Mutational analysis of a minibinder against a DUF3806 domain-containing protein

The site on the target, a DUF3806 domain-containing protein from Hymenobacteraceae, posed a problem of mixed chemistry. Hydrophobic side chains on two helices lay among acidic and polar groups, next to loops with exposed backbone. A binder had to cover the nonpolar surface without leaving the neighbouring polar groups short of partners or water.

Target sequence: MAETKDKEAIQQLYNKVLPSLAERAYKHLTDVVALFDDFRLEKVVDTWTKDKNAASENEISLENGNVSQIGLQLQLLGFQRPGANAFDLYKDLVFKLEYSSYTVGPDRTITWLEKPYYYQWSNQELEDLAVQWTEEVIDDLTRQLQSLK

Starting binder, 92 residues: LFDKNGEFSIDALMAYVEEAFEAGKDDKESLKQIAQNILYYIAINDLFQLRRAIFRNARLFNEGEISKEEFKKFIREFVKALASGDYERYEQ

Folding the sequences together gives this model.
């Protein structure tokens, strides 16, 4: 009953969990940002993919409690490399909002974690996820640099 | 930057750094590009575990915590360490 998807559960994730993760992720990326031209780290809401359990008449929004996905989007723009154009890195952290639980992962197909709604994240859990997510950024950077060979 | 075989060798990297500094190419954007080229070198040579020293010094320079001359000194010492194989101090 209180463990199903609802407006308040989604708003708690969006207003409390995502900002804490973003702050922690940024602290781990502070050094990396220095070598890009720009960065953006934003909360995102998928307002166009309909939740199959939502009322079809309502607009997809946080206010209506009918979004199927929220998360974080990181953009690191403008890394110069020899003999090629500058490249950008894009990373998502996806909270897939299902009826009785949500999952967290690097995209909609990969699940790192599954949590019931209203789960109280510990500081260590938030830190561990932020570290895991930012390590993916370093891995992507390595692969991009190595692909120039 | 690339040598006669089209490779980014340590000799090419050292020459690039020396030429840039002799030409006075040490403004913020030039030093940033030098750091990016060093990161490329260590990535393609399986030395990317050394990256933290580069990222840290670049951030410190960007924030004014170290001077241009301190950052240039770091760059010279780092590239010299790569060339000699004596880079243990930069590993984590």
């Amino acid at each position: 009953m209180a463990e199903t998807k609802d407006k308040e559960a989604i708003q708690q994730l969006y207003n409390k969990v995502l900002p804490s993760l973003a702050e922690r992720a940024y602290k781990h990326l502070t050094d990396v940002v220095a070598l890009f031209d720009d960065f953006r780290l934003e909360k995102v809401v998928d307002t166009w993919t309909k939740d199959k359990n939502a009322a079809s008449e309502n607009e997809i929004s946080l206010e209506n409690g009918n979004v199927s996905q929220i998360g974080l989007q990181l953009q690191l723009l403008g890394f110069q490399r020899p003999g090629a154009n500058a490249f950008d890195l894009y990373k998502d952290l996806v909270f897939k909002l299902e009826y009785s639980s949500y999952t967290v992962g690097p995209d909609r197909t990969i699940t790192w974690l599954e949590k019931p709604y209203y789960y109280q994240w510990s500081n260590q859990e938030l830190e561990d996820l932020a570290v895991q997510w930012t390590e993916e950024v370093i891995d992507d950077l390595t692969r991009q640099l190595q692909s120039l060979k | 930057l690339f040598d006669k075989n089209g490779e980014f060798s340590i000799d090419a990297l050292m020459a690039y750094v020396e030429e840039a500094f002799e030409a006075g190419k040490d403004d913020k954007e030039s030093l940033k590009q030098i750091a990016q080229n060093i990161l490329y070198y260590i990535a393609i040579n399986d030395l990317f575990q050394l990256r933290r020293a580069i990222f840290r010094n670049a951030r410190l320079f960007n924030e004014g915590e170290i001077s241009k001359e301190e950052f240039k000194k770091f760059i010279r010492e780092f590239v010299k360490a790569l060339a000699s194989g004596d880079y243990e101090r930069y590993e984590q």

Every verdict on binding came from computational scoring of a predicted interface, so neither structures nor outcomes were measured.

In the starting model, binder helix 2 ran past target L35, F79, P82 and L145, while binder helix 3 lay against the target helices carrying D31 and L141. Each candidate was made from the current lead, initially the starting binder, and compared with it. All mutations were in the binder.

Candidate 1. In silico, the affinity of the N37L variant declined relative to the current lead. N37, on binder helix 2, had only grazed target R81 and P82, whereas leucine packed against P82. This added nonpolar contact did not explain the decline, and the mutation was dropped.

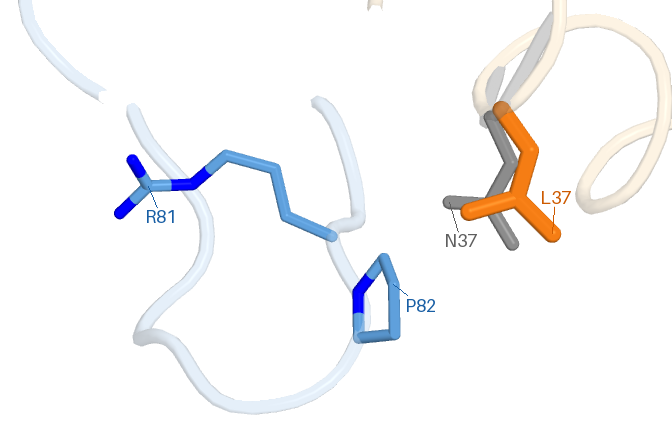
N37L beside target R81 and P82, with the old side chain in gray, the new one in orange and target residues in blue. Only one of the repeated predictions is pictured each time, with dashes for its possible hydrogen bonds; a bond that most other predictions lack is treated as absent in the text.

Candidate 2. F55L was predicted to be a setback. On binder helix 3, F55 had touched target D31, V32 and L35 on one helix and L141 on the other. Leucine fell short of L141, and binder F48 also lost target L141 and L145. Gains elsewhere, including a salt bridge from binder R51 to target D139, did not compensate. The larger ring probably served to span the two helices, and F55 was retained.

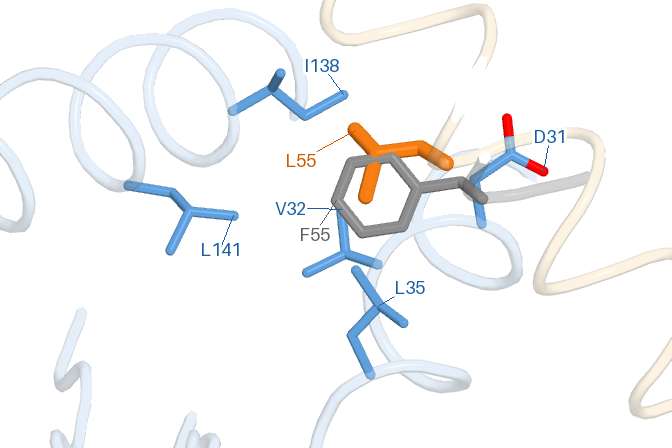
F55L with target D31, V32, L35, I138 and L141.

Candidate 3. For this binder, Q36K hindered predicted binding. Q36, on binder helix 2, had hydrogen-bonded to the backbone of target L35 and rested against F79 and Q80. Lysine kept that bond, added one to the backbone of target G78 and paired with target D37, but gave up Q80 to binder Q33. Binder K32 meanwhile lost its own salt bridge to D37, suggesting that the two lysines competed for one carboxylate. The mutation was not kept.

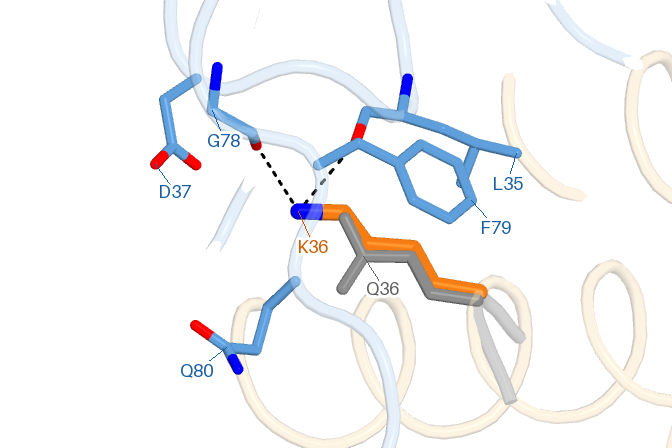
Q36K with target L35, D37, G78, F79 and Q80.

Candidate 4. Computed scoring of Q36A against the target placed it far below the current lead. Alanine still touched target F79, but lost Q80 and the hydrogen bond to the L35 backbone. Binder F2 also came away from target P82. New salt bridges from binder R51 and R52 to target E135 did not rescue the design, which suggested that the glutamine's close polar fit mattered more than added charge pairs. Q36 stayed.

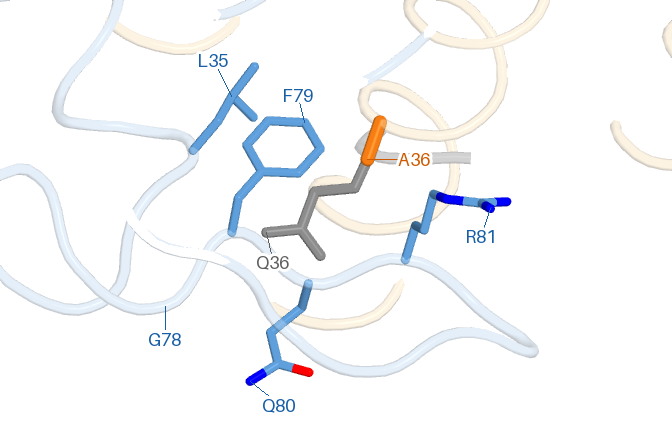
Q36A with target L35, G78, F79, Q80 and R81.

Candidate 5. The modelled affinity of the F48V variant was on par with the current lead. F48, on binder helix 3, had covered target L141, T142 and L145, of which valine reached only T142. However, binder R51 gained a salt bridge to target D139 and a hydrogen bond to T142, and binder R52 paired with target E135. These polar gains may have offset the lost packing. The current lead was unchanged.

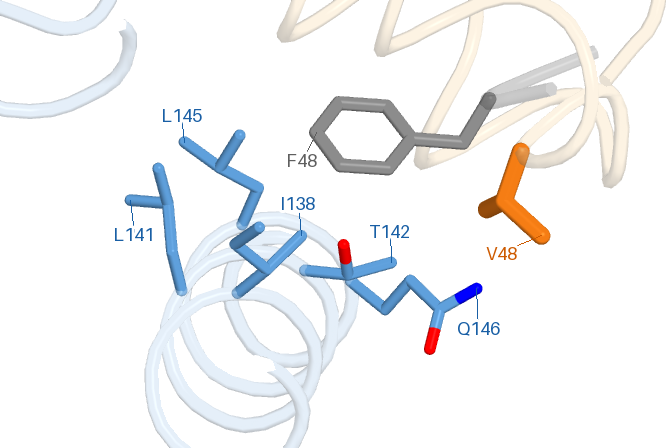
F48V with target I138, L141, T142, L145 and Q146.

Candidate 6. A58L was a likely setback, according to the prediction. A58, on binder helix 3, had touched only target L35, and leucine extended the contact to A34. Nearby, binder F55 exchanged its contact with target L141 for one with I138. The branched side chain may have disturbed the seating of that ring, and the mutation was discarded.

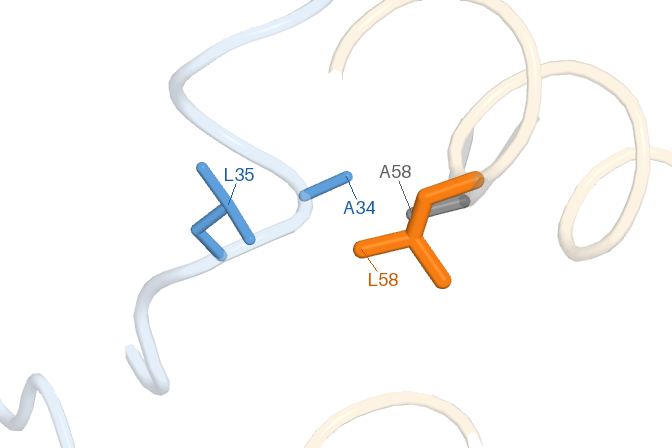
A58L with target A34 and L35.

Candidate 7. In this binder, A58F was predicted to help binding. Like leucine, phenylalanine reached target A34 as well as L35, but here binder F55 kept its hold on target L141. Binder R59 also gained contact with target A34, although binder L39 lost target L35. A flat ring plausibly covered this patch without displacing F55, which would make shape as important as size. A58F was carried forward in the new lead.

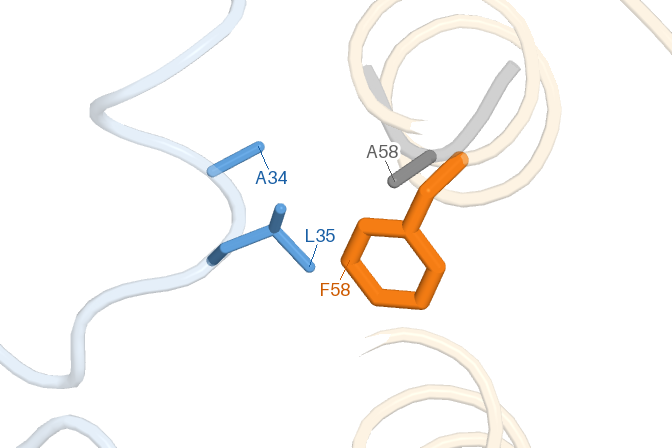
A58F with target A34 and L35.

Candidate 8. Scoring of the N62K model placed it level with the current lead. In that lead, N62 on binder helix 3 made only glancing contact with target A34. Lysine lay more fully against it, but alanine offered no partner for the charge, and the small gain in packing apparently counted for little. N62 was retained.

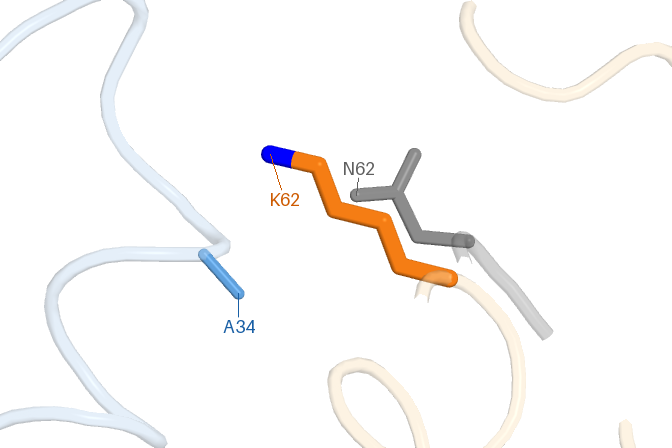
N62K with target A34.

Candidate 9. With A58F present, the computed affinity of the N37L variant matched that of the current lead. Binder N37 already rested against target P82 in this background, and leucine simply reproduced the contact. The mutation was not adopted.

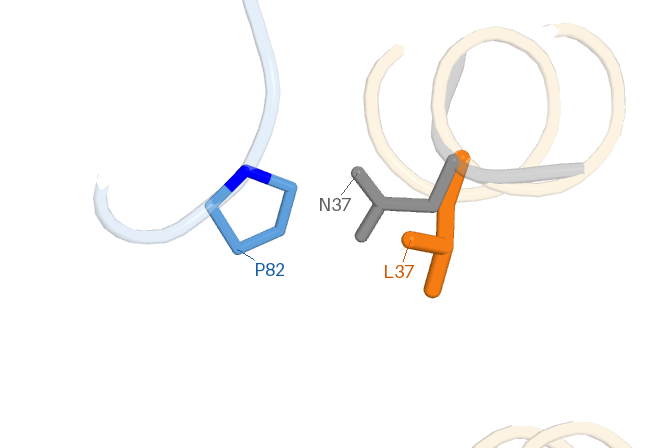
N37L with target P82.

Candidate 10. Q36M was expected to be a large setback. Methionine preserved the packing against target F79 and Q80 but could not donate a hydrogen bond to the L35 backbone. In addition, binder F2 and Y40 lost target P82, and binder L39 lost target F79. Because methionine is close to glutamine in size, the result pointed to the amide as the important feature, perhaps because it held helix 2 in position. Q36 was again retained.

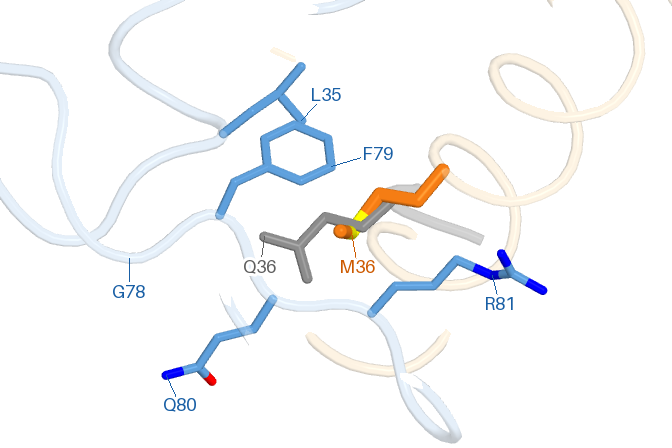
Q36M with target L35, G78, F79, Q80 and R81.

Candidate 11. For this binder, F48N helped modelled binding. Phenylalanine had contacted target I138, L141, T142 and L145, whereas asparagine only brushed T142 and Q146. The gains lay elsewhere: binder D46 hydrogen-bonded to target Q146, binder R51 formed a salt bridge with target D139, and binder L39 regained target L35. A small polar residue may have let these groups settle against the target. Valine had also allowed the D139 bridge without a net benefit, albeit in an earlier background, so that bridge alone was an unlikely explanation. The current lead became A58F+F48N.

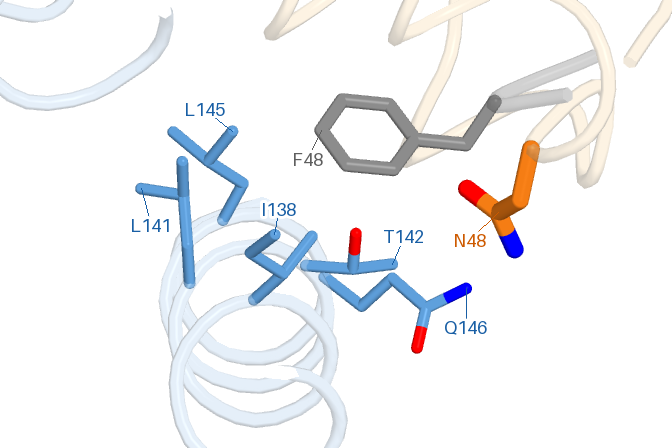
F48N with target I138, L141, T142, L145 and Q146.

Candidate 12. In silico, N37L on the A58F+F48N background left affinity about equal to that of the current lead. Leucine replaced the asparagine's marginal contacts with target R81 and P82 by firmer packing against P82, while binder L1 and F2 both lost that proline. One nonpolar contact seemed to have been traded for others, and the mutation was not kept.

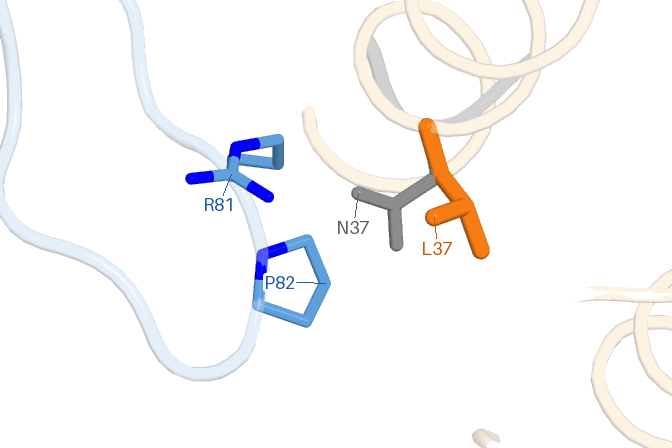
N37L with target R81 and P82.

Candidate 13. A43Q was predicted to be a major setback. A43, on binder helix 2, had sat against target L145, with its backbone hydrogen-bonded to target Q146. Glutamine kept both interactions and added packing and a hydrogen bond with target T142, while binder L39 lost target L35. The contacts did not account for so large a drop, although crowding where the helices approached each other was one possibility. A43 stayed.

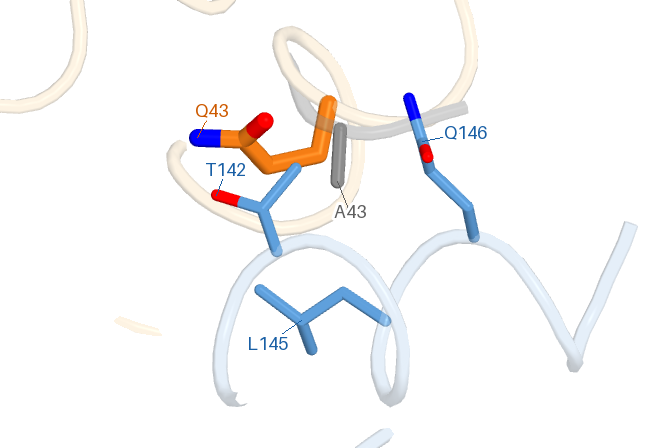
A43Q with target T142, L145 and Q146.

Candidate 14. In this binder, I44F was computed to hinder binding. I44, on binder helix 2, had leaned on target K149, whereas phenylalanine found no stable contact with the target. Binder F2 also lost target P82. The compact aliphatic side chain probably fitted against the lysine better than a rigid ring could, and I44 was retained.

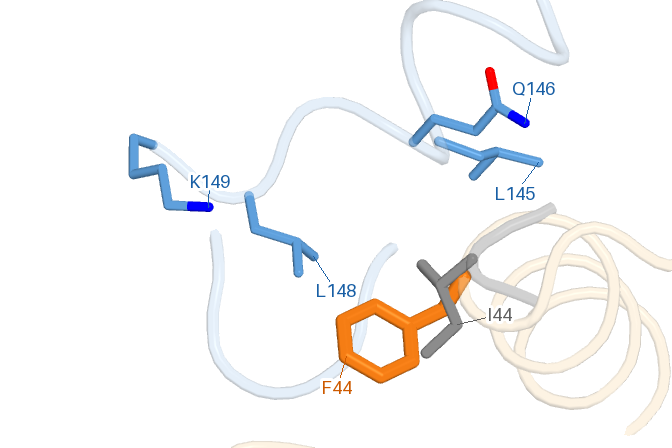
I44F with target L145, Q146, L148 and K149.

Candidate 15. Computed scoring put K25L level with the current lead. The position lay in a binder loop, where neither lysine nor leucine made lasting contact with the target. This was consistent with the lack of effect, and the mutation was not adopted.

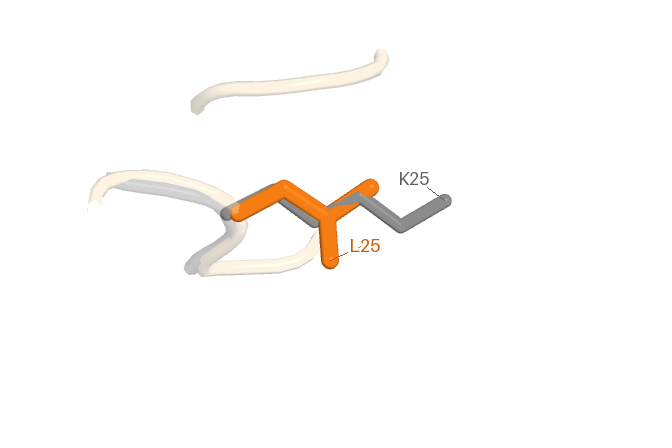
K25L, with no target residue close enough to be drawn.

The best design overall was A58F+F48N. Its predicted binding was far better than that of the starting binder, and its interface was modelled with confidence.

Final sequence: LFDKNGEFSIDALMAYVEEAFEAGKDDKESLKQIAQNILYYIAINDLNQLRRAIFRNFRLFNEGEISKEEFKKFIREFVKALASGDYERYEQ

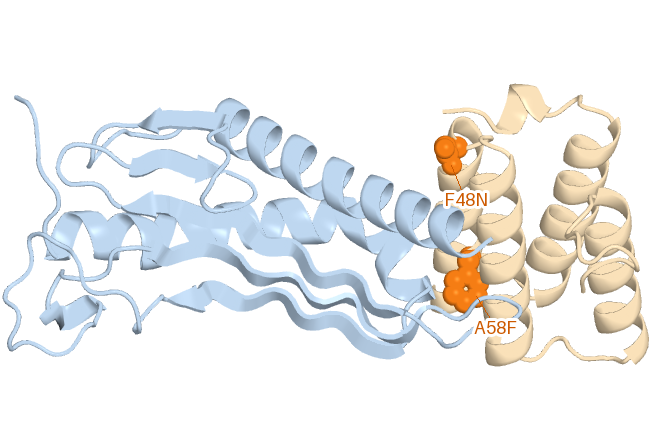
The final complex, with the target in pale blue, the binder in pale orange and the mutated binder side chains N48 and F58 as orange spheres.

On binder helix 3, the predictions favored aromatic residues over the hydrophobic patch around target L35, with F55 reaching across to target L141 and F58 covering target A34 and L35. Leucine was a poorer choice at both positions. At binder position 48 they favored a small polar asparagine, even though phenylalanine touched more of the target. Arginines met the surrounding acids in the final model, with binder R51 at target D139, R52 at E135, and R56 and R59 at D31, although none of these arginines was tested by mutation.

On binder helix 2, the predictions favored glutamine at position 36 to bond with the target L35 backbone, alanine at 43 against target L145, and isoleucine at 44 against target K149. Binder K32, L39 and Y40 supplied further contacts but were not varied. The changes most to be avoided were removing the hydrogen-bond donor at 36 and enlarging 43 to glutamine, with smaller penalties for lysine at 36 and phenylalanine at 44. Leucine at binder position 37 was neutral at best, and the mutations at 25 and 62 offered no predicted gain. Added contact at one position was thus a poor guide on its own, and the predictions tended to favor side chains that also left their neighbours well placed.